Scientist: What is the target, and where does the binder sit on it?

Colleague: It is a bacterial acyl-CoA thioesterase. The site is an exposed strand edge, flanked by a helix and several loops. All structures and binding outcomes here are predictions, with no affinity measurements behind them.

Scientist: The target sequence is: MGNKITGQDHQDQDYWPISIPIVVGWGDMDSLGHVNNTRFLRWFEDARIELFRRIGTLELGPETRSGPILARVECVFRSPVRHPDVIASEIRANDVGTDRYTLEHRILSEQQQQVVALGSSRIIEVDYRTGEKVPLSAEILTALKQLCG

The starting minibinder, our first parent, is: MEIRKLSENATVEIREKEGYYEARVRIPNEYPGEDDYEVILIFQARTEEELEEKIEEIEREVN

How do they meet?

Colleague: The binder's fourth strand pairs with the target's edge, with backbone hydrogen bonds from E38, I40 and I42 to target A71, V73, C75 and F77. The binder's helix lies against target L32, N36 and N37.

Scientist: What do Y31F, L41Q and E61L do in the first round?

Colleague: The variant ranks far worse. In the parent, loop residue Y31 touches target I69, strand residue L41 meets target L41 and F77, and helix residue E61 hydrogen-bonds to target N36 and N37. The variant cannot be placed reliably, but making a greasy contact polar and a polar one greasy plausibly hurts.

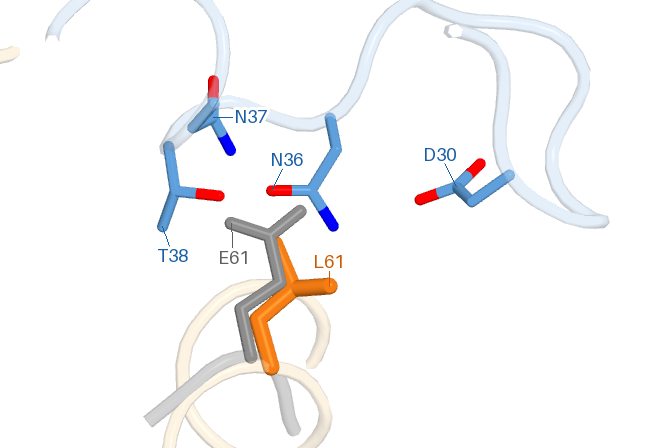
E61L overlaid on the parent's pose near target D30, N36, N37 and T38, with the old side chain gray, the new orange and target residues blue. In every panel, a dashed line is a polar contact in that particular model; a bond that most other predictions lack is treated as absent in the text.

Scientist: What about F43R and E57N?

Colleague: They rank worse. The parent's F43, on the pairing strand, rests against target N37 and F77, while E57 on the helix touches target L32. With no dependable pose, I can only infer that arginine is a poor substitute for that ring.

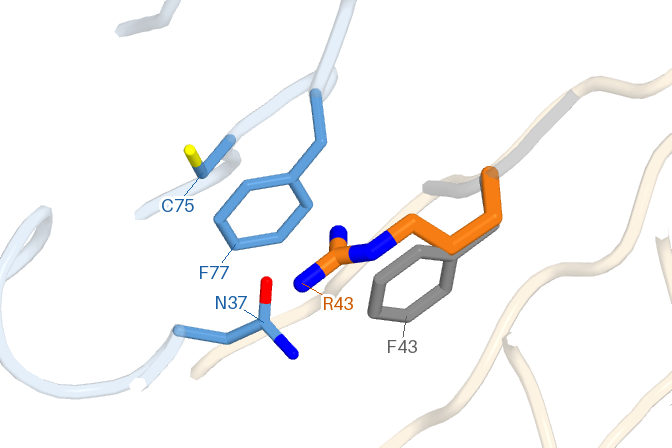
F43R overlaid on the parent's pose, near target N37, C75 and F77.

Scientist: And I40V with E61Q?

Colleague: That pair ranks better and becomes the parent. V40 keeps the backbone pairing and the contact with target E74, though it leaves R72. Q61 hydrogen-bonds to target D30 and N37, where glutamate faced D30's negative charge. Relieving that repulsion probably helps, but neither edit is isolated.

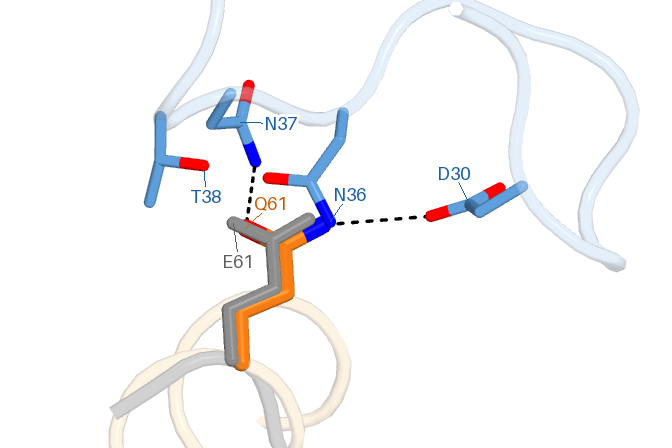
E61Q beside target D30, N36, N37 and T38.

Scientist: How do D35F, Y37I and V39I fare?

Colleague: They rank better, and all are carried forward. Loop residue D35 had no lasting contact, whereas F35 lies against target I69, V126, Y128 and G131. Along the strand, I37 retains only target L70, and I39 still meets V73. Covering the extra nonpolar surface is a likely benefit.

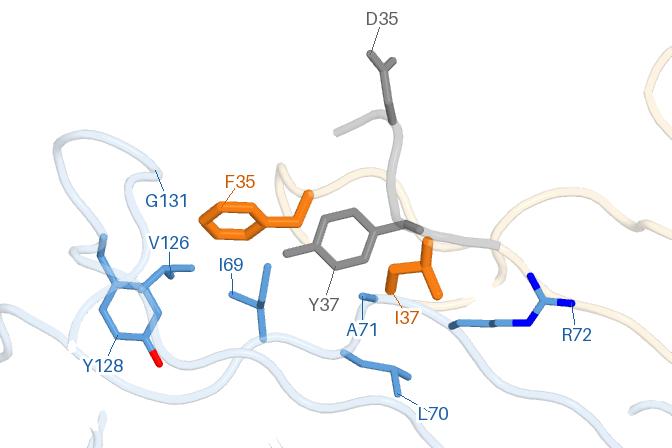
Y37I and D35F among target I69, L70, A71, V126, Y128 and G131.

Scientist: What happens with R24Y and Q61R?

Colleague: The design ranks far worse. R24, on the third strand, had a salt bridge to target E74, and tyrosine finds no steady partner. R61 forms a salt bridge with target D30 but gives up glutamine's contacts with N36 and N37. Apparently the new charge pair cannot repay those losses.

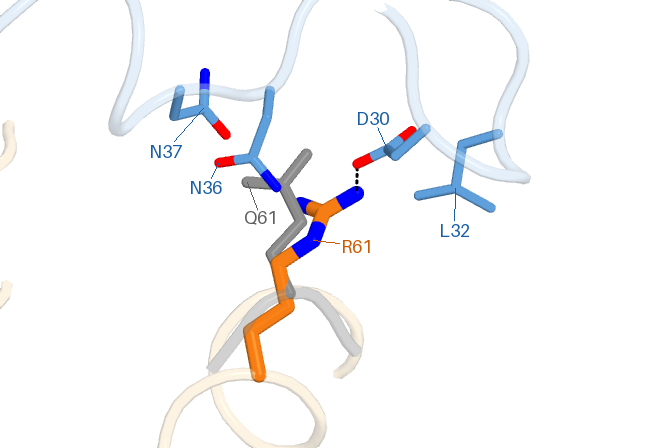
Q61R near target D30, L32, N36 and N37.

Scientist: And E30K with F35L, both in the binder's loop?

Colleague: They rank worse. E30 only grazed the target's helix, and K30 has no regular contact. L35 keeps target I69 but misses V126, Y128 and G131, suggesting that leucine is too small for this patch. Binder Y31 also loses contacts.

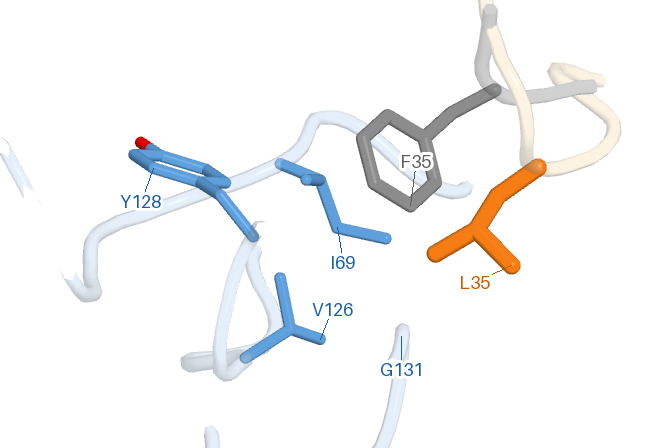
F35L with target I69, V126, Y128 and G131.

Scientist: What does the round with D36P and L41F give?

Colleague: A new parent, since it ranks better. F41 keeps target L41 and F77 and reaches T38 in this model, while binder I39 also picks up target L41. The ring may fill that hydrophobic space more fully. P36, like the aspartate, only brushes target L70 and A71, though it might stiffen the loop.

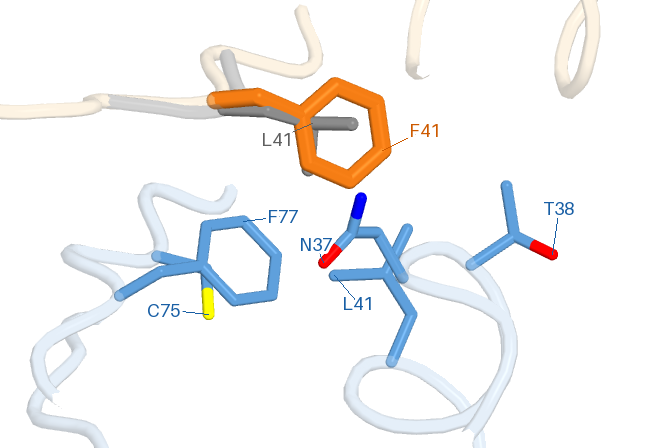
Binder L41F among target N37, T38, L41, C75 and F77.

Scientist: How about F35A and F41Y?

Colleague: Together they rank far worse. Of the target patch under F35, alanine reaches only I69. Y41 still meets target L41 and F77 but loses T38, and its hydroxyl may be costly to bury. Either edit could be responsible.

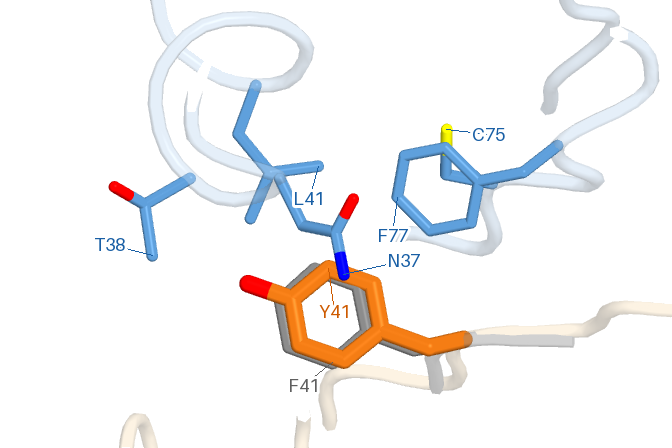
F41Y beside target N37, T38, L41, C75 and F77.

Scientist: What comes of I37Y and I42V?

Colleague: This one ranks better, so both edits stay. Restored Y37 touches target A71 as well as L70. V42 does what isoleucine did, contacting target E74 and V76 and pairing with C75 and F77. Tyrosine's broader surface may help, but the contacts change too little to say.

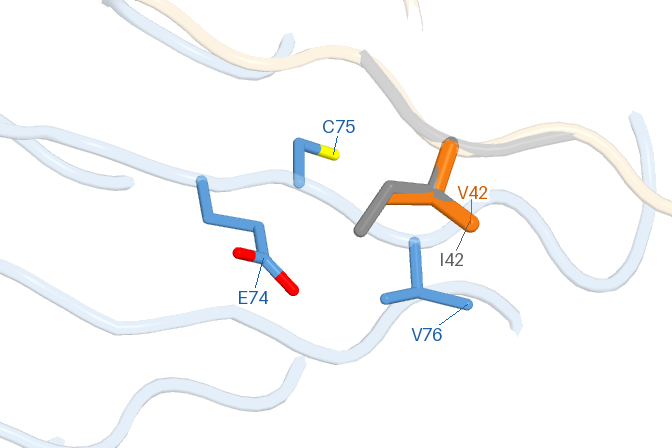
I42V against target E74, C75 and V76.

Scientist: And G33M with I58L?

Colleague: The pair ranks worse. Binder loop position 33 has no persistent contact either way. On the helix, I58 skims target N37 and T38, and leucine skims only N37. The contacts don't explain the drop.

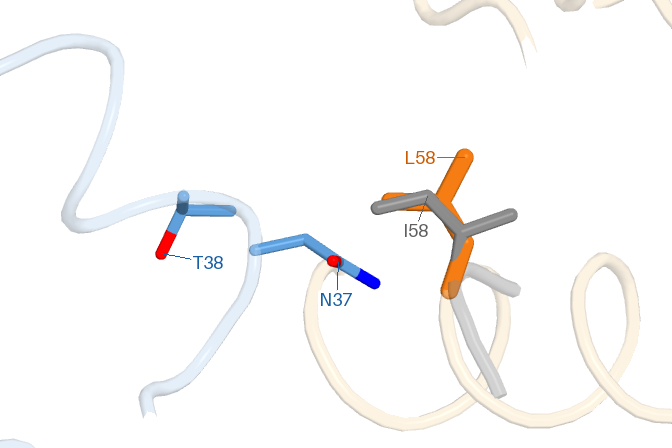
I58L near target N37 and T38.

Scientist: Where do F41H, F43M and R60W land?

Colleague: They rank far worse. In the parent, both phenylalanines touch target F77, with F41 also on target L41 and F43 on N37; helix residue R60 hardly reaches target L32. No trustworthy pose emerges, so disruption of the aromatic cluster is only a likely explanation.

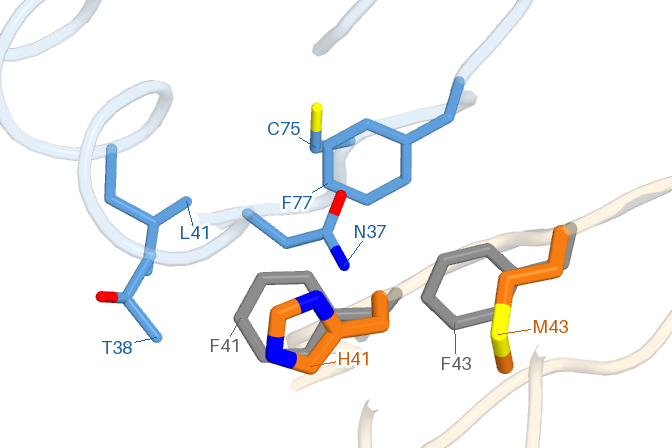
F41H and F43M overlaid on the parent's pose, near target N37, T38, L41 and F77.

Scientist: What about R4K, Y37Q and V62I?

Colleague: That combination ranks worse. Q37 makes backbone hydrogen bonds with target L70 and A71 but loses tyrosine's packing against L70. Binder F35 also slips off target V126, Y128 and G131, which may be the real cost. As before, position 4 on the first strand has no stable contact, and position 62 on the helix just grazes target T38.

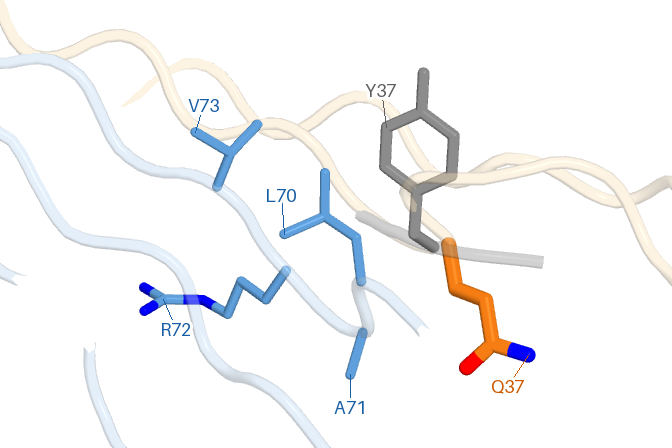
Y37Q alongside target L70, A71, R72 and V73.

Scientist: And Y37N with V40Y?

Colleague: The result ranks far worse. N37 trades packing against target L70 and A71 for a backbone bond to A71. Y40 keeps the pairing and adds target R72, but binder F35 loses target V126 and Y128. Perhaps a ring at 37 helps position the neighbouring loop.

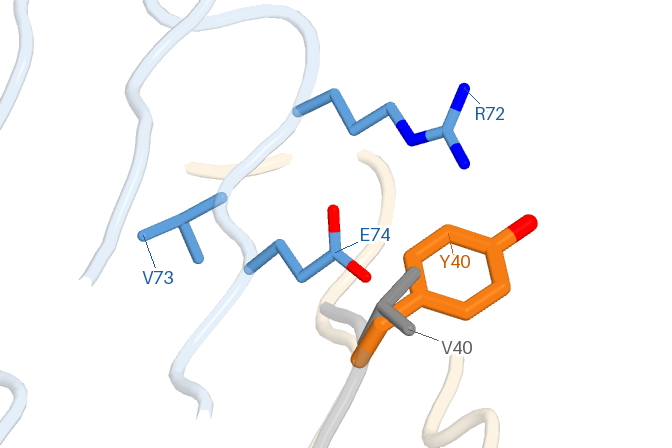
V40Y over target R72, V73 and E74.

Scientist: How does the round with R24N, R26A and I58T go?

Colleague: It ranks far worse. Both third-strand arginines sat near the like charge of target R72, and their replacements make no lasting contact. T58 gains a hydrogen bond to target N37, but R24's salt bridge to target E74 disappears, as does F35's contact with target Y128. Those losses may outweigh any relief from repulsion.

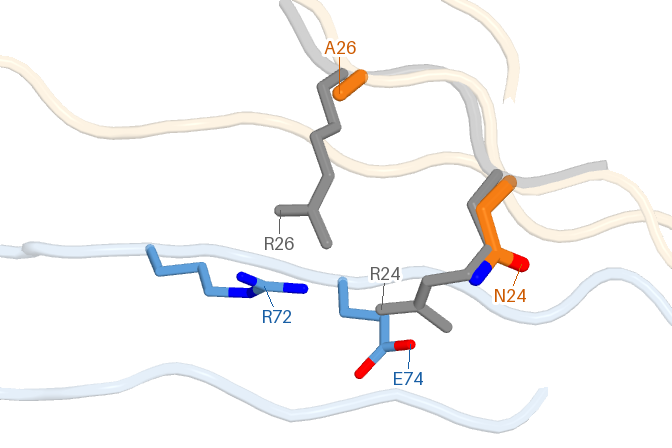
R24N and R26A near target R72 and E74.

Scientist: What do R26Q, Y37M and V40F do?

Colleague: They rank worse. Q26 removes a like charge near target R72, and F40 adds packing against that arginine. However, M37 holds target L70 without A71, binder I39 leaves target L41, and F43 leaves target N37. The strand seems to sit less snugly.

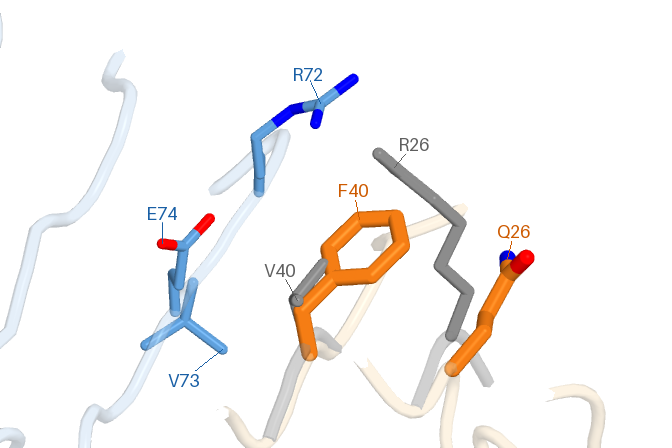
V40F and R26Q beside target R72, V73 and E74.

Scientist: And tyrosines along the strand, I39Y and F43Y?

Colleague: That design ranks far worse. Y39 retains target L41 and V73, while Y43 keeps F77 and swaps packing against N37 for a hydrogen bond. Farther off, binder F35 loses target V126, Y128 and G131, so the added bulk may shift the binder.

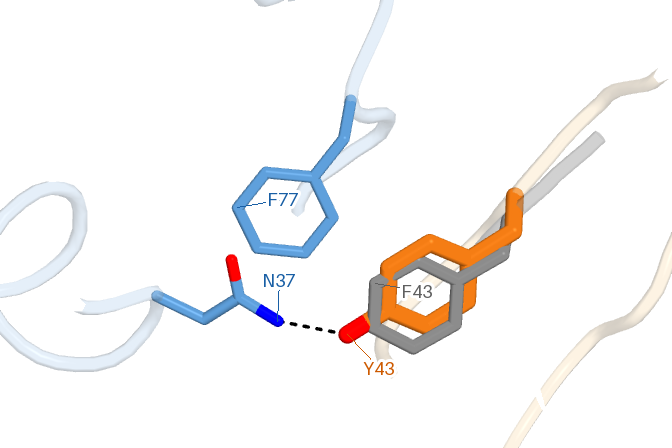
F43Y next to target N37 and F77.

Scientist: What follows from F35D and V40D?

Colleague: They rank far worse. The variant's placement is uncertain, but in the parent F35 covers the patch around target I69, and V40 touches target E74. Aspartates would put charge on a largely nonpolar surface and acid beside acid, both plausibly unfavorable.

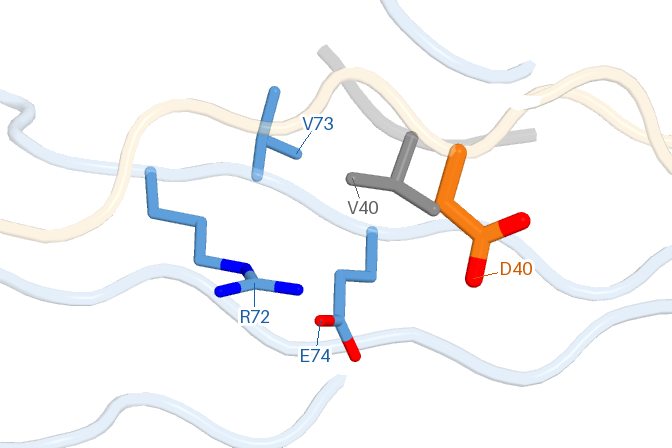
V40D overlaid on the parent's pose, near target R72, V73 and E74.

Scientist: How about F35Y, E57Y and V62I?

Colleague: The variant ranks worse. Y35 keeps phenylalanine's contacts and adds a hydrogen bond to the backbone of target Y128. Y57 stays on target L32 and removes a like charge near D30, but loses the hydrogen bond to H34. I62 drops a faint contact with target T38. The helix edits may be costly, though the new hydroxyl at 35 could be too.

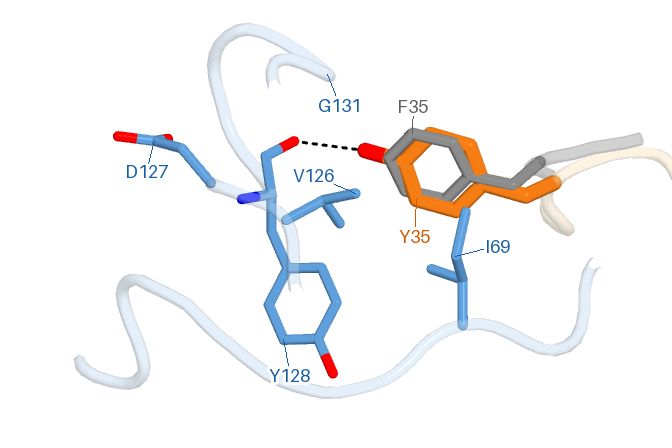
F35Y among target I69, V126, D127, Y128 and G131.

Scientist: Which design is best overall?

Colleague: The parent from the I37Y and I42V round, which ranks far better than the start and has a confidently predicted interface. It carries D35F, D36P, V39I, I40V, L41F, I42V and E61Q.

Its sequence is: MEIRKLSENATVEIREKEGYYEARVRIPNEYPGEFPYEIVFVFQARTEEELEEKIEEIERQVN

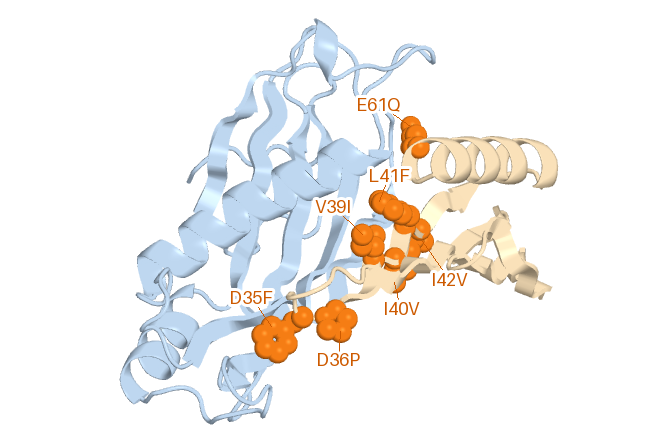
The whole final complex, with the target pale blue, the binder pale orange and side chains that differ from the start as orange spheres.

Scientist: So what does this target want from a binder?

Colleague: The predictions favor a strand paired to the target's edge through binder positions 38, 40 and 42, with glutamate at 38 facing target R72 and compact valines at the other two. Around it they favor hydrophobic cover: F35 on the target's I69 and V126 patch, Y37 on L70 and A71, I39 on V73, and F41 and F43 around F77. The preferred polar contacts join binder Q61 to target D30 and N37, R24 to target E74, and possibly E57 to target H34.

They disfavor designs with small or charged residues at 35, polar replacements at 41 or 43, amides at 37, aromatic or acidic residues at 40, or no arginine at 24. Because the edits come in groups, each preference is an inference. Still, an extra hydrogen bond or salt bridge repeatedly fails to improve predicted binding when existing packing is lost.